The surface that concerns us was a patch of strands, helices and connecting loops on a bacterial winged helix-turn-helix DNA-binding protein, with hydrophobic and charged side chains lying side by side. The binder was an antibody Fv. Every structure and outcome here came from a computational prediction, and nothing was measured in an assay.

The target sequence: MGSNAASGWTMFSNHAHVLICLVEDPTRTLREVAARVGITERAVQRIVSDLEEAEIVARQRVGRRNEYKLFLDKPLRHPLESHRTMAEVVALITQR

The starting design: VH: EVTLKESGPALVKPTQTLTLTCTFSGFSLEADRVGIGWIRQPPGKALEWLANIYYEGRKNYNPSLKNRLTISKDTSKNQVVLTMTNMDPVDTATYYCARLRMSSFDVWGQGTMVTVSS VL: DIQMTQSPSSLSASVGDRVTITCLASEDIYKLLAWYQQKPGKAPKLLIYAAKWLQSGVPSRFSGSGSGTDYTLTISSLQPEDFATYYCQQSLISPWTFGGGTKVEIK

Predicted structure:
């Protein structure tokens, strides 16, 4: 469970936040991702497992670290948004 | 072990509808959570993507051809069908089906040459 | 639409040469790029997926690199069976566009 410091909610879920962290740097450890998202490492592990099950990410052991492969052409899951892809959301957020 | 094969007419007259069938074996769309794409290549020219269908039934079409293309699957027959209406001599090409996995076409059929002429 | 500009369109090289082919996307494609090899009269064969990951059964002399808009396929030591046409393709946004191809010929 992530911490909510101010009763705030965000428009995007922590699944989206974790995905963005891996897009930024697919060599991040899950501890680093957890710190950046502001949730526990256990929560990040569950989110990554969800993303792997949906075939949005795949991990590969490279030396002593994982590297994440990203498959962003997958559609968003909710019926209201399934006409759009992960790539479109990532681009919206990450392009400055 | 994984194979795909395109079947359909080798010759089509202008304005006719082309129907191509991709028959595949060695994998299941649903069990393996993969898709099928169609790509064509005019003689001596580059590859052109036409359409994808995913295991859950979602489809994507090349927008320049969207009004002419229909893609469907028949899971019980291990087949995917592409229909292209109003054929024209410029549509003369080799047509391929390929397995869509990890955002890439990892196994291709041998292709079938379709000539559009009077 | 995302345009994929592939260069060079053709090149001549000798066995043993290091060959580099580039692919420029008109916008960021987030490493959703594949490289294919095609020999005359044959279907394309996938070499590299997700910009840098080697497809099973592909020789290690092939490697992919790049990010953003700039991507490269490298053959570290060209072999006789590598004379072919190479295509890149983005799979981020429909239409899934291919580069124009690079023909690698014997010098």

Residues were numbered sequentially along each chain, not by an antibody scheme. Each step altered the best design so far, which I'll call the template.

## Step 1: Light-chain 32

We began with L to Q at light-chain position 32, in CDR-L1. The starting design had no reliable placement on the target, so the leucine's contacts were unknown. When the substitution was introduced, the predicted complex was far tighter, and this became the template. Glutamine hydrogen-bonded to the backbone of target L70 and L72 and rested against L72. Its amide probably supplied an anchor that leucine could not.

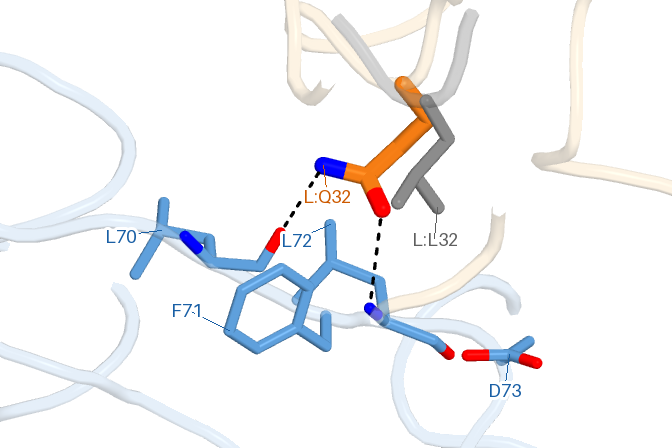
L to Q at light-chain position 32, old side chain gray and new orange, with target L70, F71, L72 and D73 in blue. The close-ups each come from a single predicted structure, whose polar contacts are dashed; a bond that most other predictions lack is treated as absent in the text.

## Step 2: Heavy-chain 54 and light-chain 92

Next came Y to G at heavy-chain position 54, together with L to Q at light-chain position 92. The tyrosine had hydrogen-bonded to target D73, and the leucine had touched target L72 and A87. In silico, the pair lowered affinity sharply and was dropped. No dependable complex emerged. Lost packing or a floppier CDR-H2 may have contributed, but neither substitution could be blamed alone.

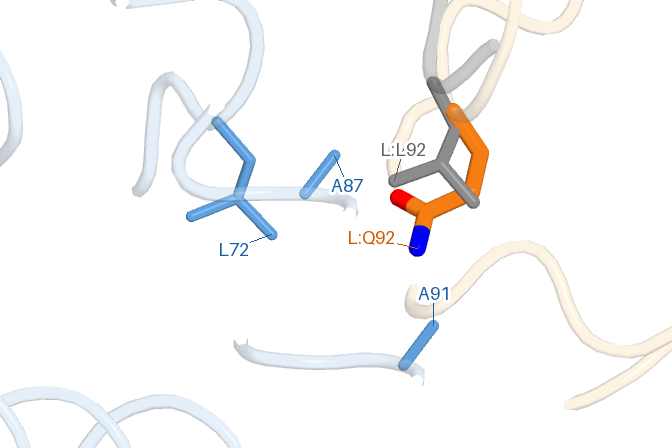
L to Q at light-chain position 92, overlaid on the template's pose, with target L72, A87 and A91.

## Step 3: Light-chain 49

Y to F at light-chain position 49 changed a framework residue that hydrogen-bonded to target K69. The variant's predicted binding fell far short of the template's. Phenylalanine only grazed that lysine, suggesting that the tyrosine's hydroxyl mattered.

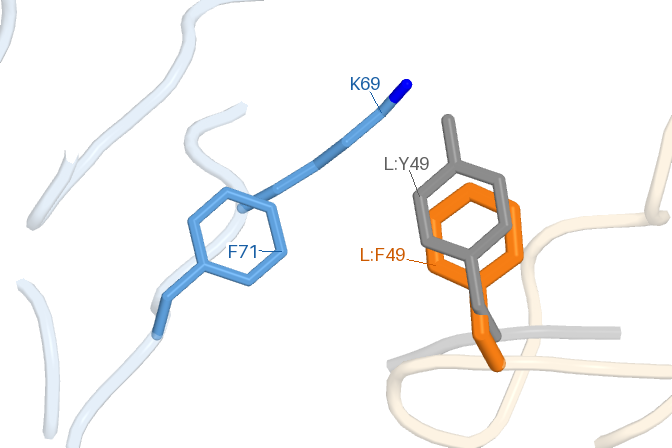
Y to F at light-chain position 49, with target K69 and F71.

## Step 4: Light-chain 49

Y to R at light-chain position 49 replaced the same partner of target K69. Under this substitution, the modelled interface became much weaker, so tyrosine stayed. The binder found no clear position. Arginine plausibly repelled the lysine and, like phenylalanine, lacked a side-chain acceptor for its hydrogen bond.

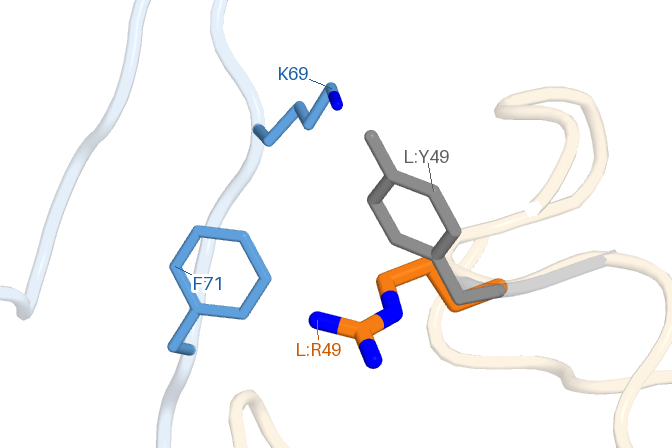
Y to R at light-chain position 49, with target K69 and F71.

## Step 5: Heavy-chain 103

S to K at heavy-chain position 103 took us to CDR-H3, where serine hydrogen-bonded to target D73. With lysine introduced, the computed complex was far weaker, and the template stood. You might have anticipated a salt bridge, but there was no trustworthy structure to inspect. Perhaps lysine was too long for the space.

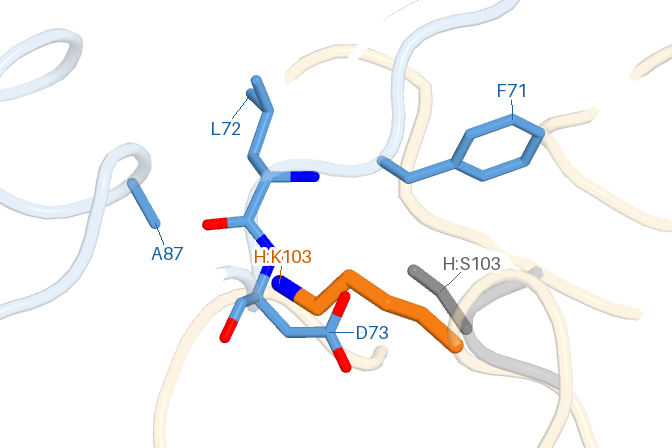
S to K at heavy-chain position 103, overlaid on the template's pose, with target F71, L72, D73 and A87.

## Step 6: Light-chain 52

K to M at light-chain position 52, in CDR-L2, replaced the salt-bridge partner of target E67. The calculation pointed to much lower affinity, so lysine remained. The variant could not be placed with confidence. Since methionine is similar in length but neutral, the missing charge was the likely cause.

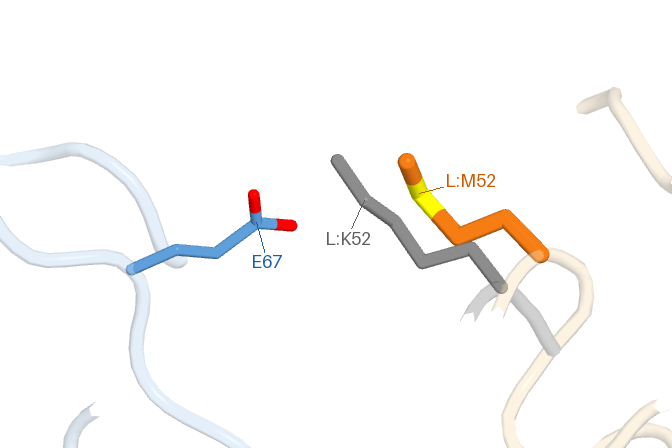
K to M at light-chain position 52, with target E67.

## Step 7: Heavy-chain 54

Y to R at heavy-chain position 54 revisited the tyrosine bonded to target D73. The variant's predicted binding roughly paralleled that of the template, which was retained. Arginine lay against target K74 and P75, close to the lysine's positive charge. The new packing may have offset both that repulsion and the lost hydrogen bond.

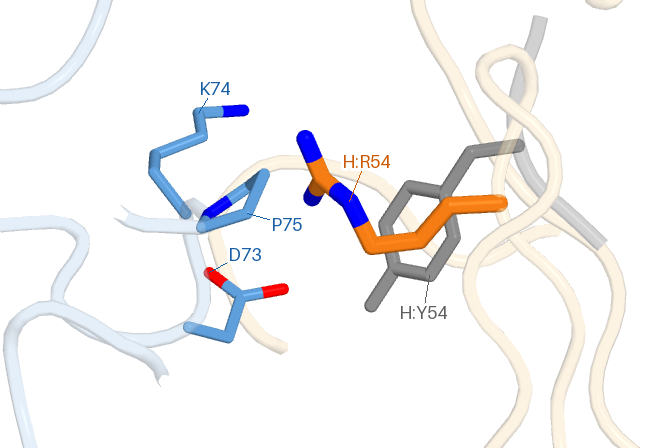
Y to R at heavy-chain position 54, with target D73, K74 and P75.

## Step 8: Light-chain 92

L to H at light-chain position 92 altered the CDR-L3 contact with target L72 and A87. Under this substitution, the predicted interface became far weaker, and histidine was set aside. The binding arrangement was uncertain, but a polar ring probably suited this greasy patch poorly.

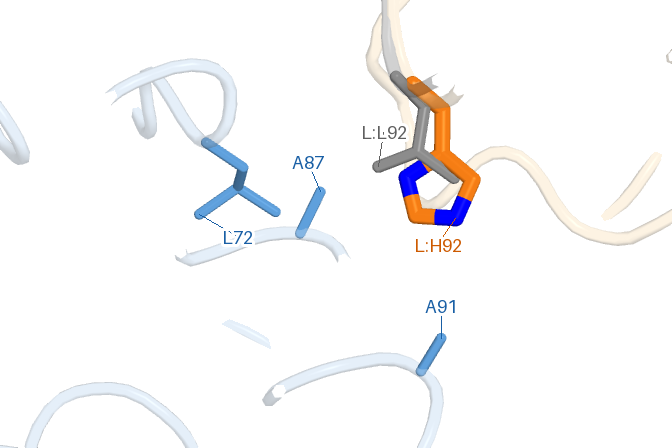
L to H at light-chain position 92, overlaid on the template's pose, with target L72, A87 and A91.

## Step 9: Light-chain 92

L to F at light-chain position 92 replaced the same leucine beside target L72 and A87. When phenylalanine was introduced, the modelled complex was tighter, giving us a new template. The ring kept both contacts and reached target V90 and A91, while light-chain I93 gained contact with target A87 and E88. A larger nonpolar side chain apparently covered the patch more fully.

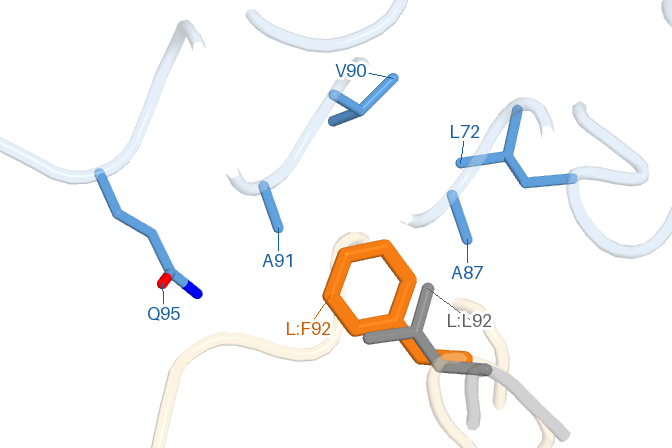
L to F at light-chain position 92, with target L72, A87, V90 and A91.

## Step 10: Light-chain 53

W to F at light-chain position 53 changed a CDR-L2 residue lying across target Q60, V62, E67 and K69, all in strands. In silico, affinity dropped steeply, so tryptophan stayed. Phenylalanine reached only target Q60 and K69, and light-chain Q32 lost its hydrogen bond to the backbone of target L72. The smaller ring seemed unable to span the strands.

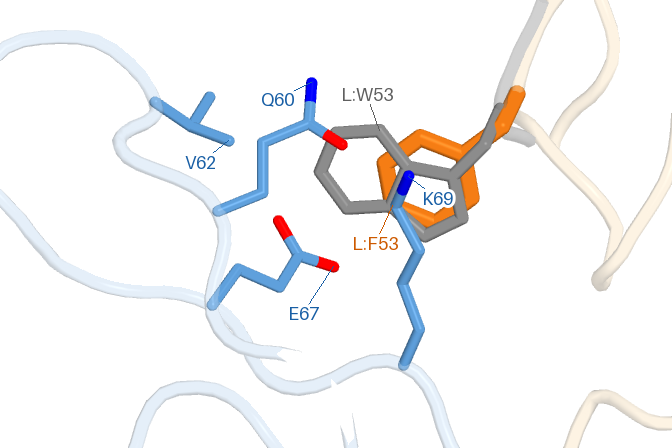
W to F at light-chain position 53, with target Q60, V62, E67 and K69.

## Step 11: Heavy-chain 102 and light-chain 93

M to Q at heavy-chain position 102 came with I to L at light-chain position 93. Methionine had touched target F71, and isoleucine target A87 and E88. The variant outperformed the template in predicted binding, and both substitutions were carried forward. Each new residue kept its predecessor's partners, so the contacts did not explain the gain, and neither could take sole credit.

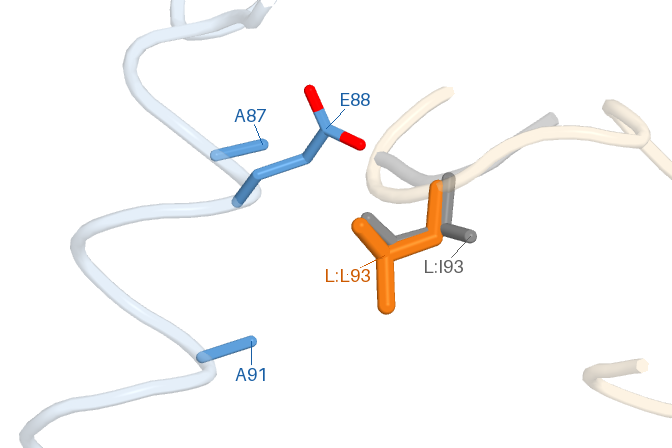
I to L at light-chain position 93, with target A87, E88 and A91.

## Step 12: Light-chain 92

F to E at light-chain position 92 replaced the ring nestled against target L72, A87, V90 and A91. Under this substitution, the computed interface became much weaker, and phenylalanine was kept. No convincing placement remained, presumably because burying a charge among nonpolar residues was costly.

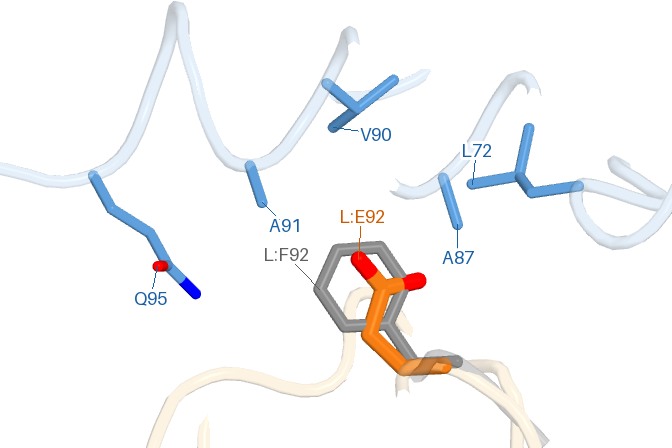
F to E at light-chain position 92, overlaid on the template's pose, with target L72, A87, V90 and A91.

## Step 13: Heavy-chain 58

R to Y at heavy-chain position 58 changed a CDR-H2 residue that hydrogen-bonded to the backbone of target D73 and touched P75. With tyrosine introduced, the predicted complex was about as tight, and the template was unchanged. The ring leaned on target P75, H83 and T85, possibly trading the hydrogen bond for packing of similar value.

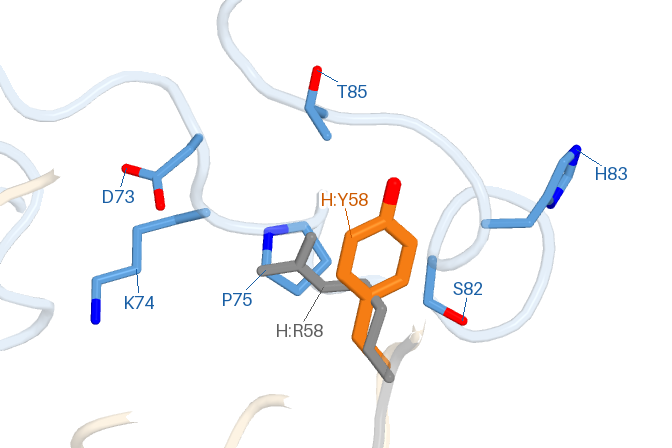
R to Y at heavy-chain position 58, with target D73, P75, H83 and T85.

## Step 14: Heavy-chain 33

R to H at heavy-chain position 33, in CDR-H1, replaced the salt-bridge partner of target E55. Computed affinity was essentially unaltered, and arginine stayed. Histidine met the same glutamate through a hydrogen bond and close packing, which seemed an adequate exchange.

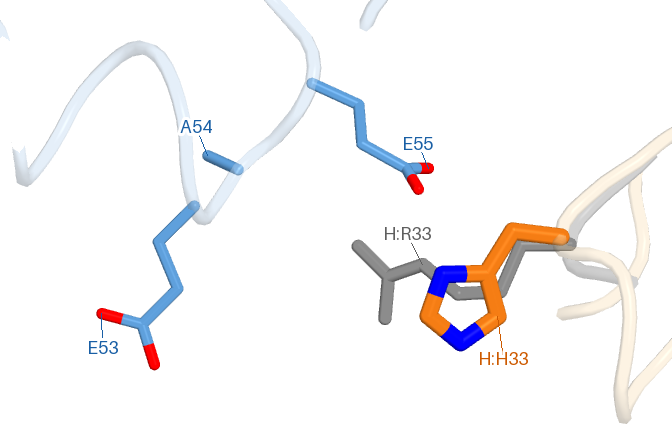
R to H at heavy-chain position 33, with target E53, A54 and E55.

## Step 15: Light-chain 93

L to Y at light-chain position 93 changed the contact with target A87 and E88. In predicted binding, the variant badly underperformed the template and was discarded. Tyrosine instead touched target A91 and hydrogen-bonded to Q95. Light-chain Y30 and K31 lost contact with target V90 and P26, respectively. Heavy-chain Y54 took over from heavy-chain R58 in bonding to the backbone of target D73, and heavy-chain S103 gained packing against target F71. The bulky ring may have nudged the whole binder out of its better fit.

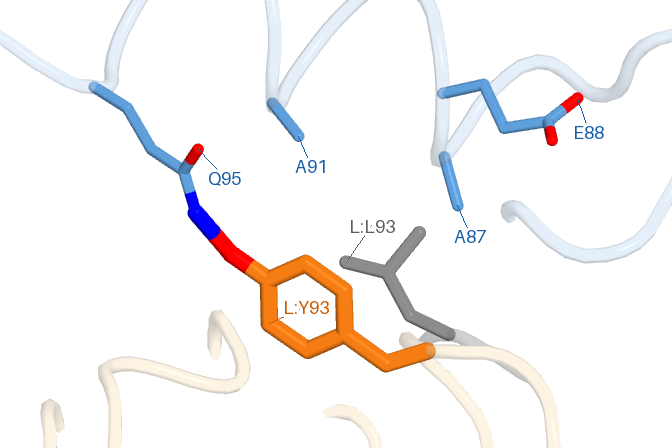
L to Y at light-chain position 93, with target A87, E88, A91 and Q95.

## What the predictions favored

The best design came from step 11 and was predicted to bind far better than the start. It carried the substituted residues Q32, F92 and L93 in the light chain and Q102 in the heavy chain.

Its sequence: VH: EVTLKESGPALVKPTQTLTLTCTFSGFSLEADRVGIGWIRQPPGKALEWLANIYYEGRKNYNPSLKNRLTISKDTSKNQVVLTMTNMDPVDTATYYCARLRQSSFDVWGQGTMVTVSS VL: DIQMTQSPSSLSASVGDRVTITCLASEDIYKQLAWYQQKPGKAPKLLIYAAKWLQSGVPSRFSGSGSGTDYTLTISSLQPEDFATYYCQQSFLSPWTFGGGTKVEIK

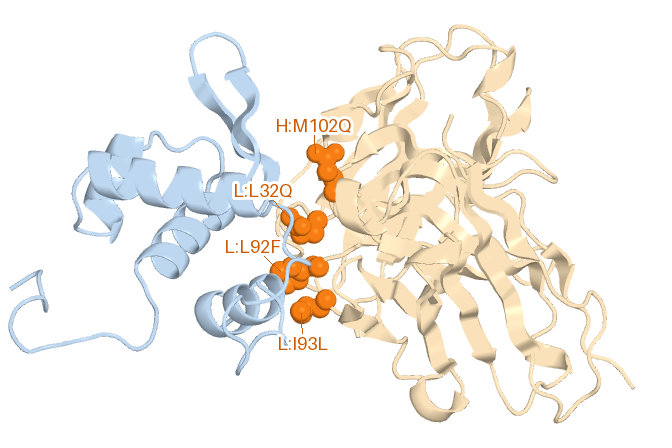
The whole final complex, target pale blue and binder pale orange, with side chains that differ from the start as orange spheres.

So what did this target want? On the light-chain side, the predictions favored an amide at 32 for the backbone of target L70 and L72, a large nonpolar ring at 92 for the patch around target L72 and A87, and an aliphatic residue at 93. Along the target's strands, they favored light-chain Y49 with its hydroxyl, K52 with its charge and W53 with its broad ring.

On the heavy-chain side, they preferred small, polar serine at 103, facing target D73. Heavy-chain positions 33, 54 and 58 were more forgiving, each tolerating a replacement that made contacts of its own.

The things to avoid, by these predictions, were polar or charged residues at light-chain 92, a bulky ring at light-chain 93, a long lysine at heavy-chain 103, and any loss of the hydroxyl, charge or ring area facing the target's strands.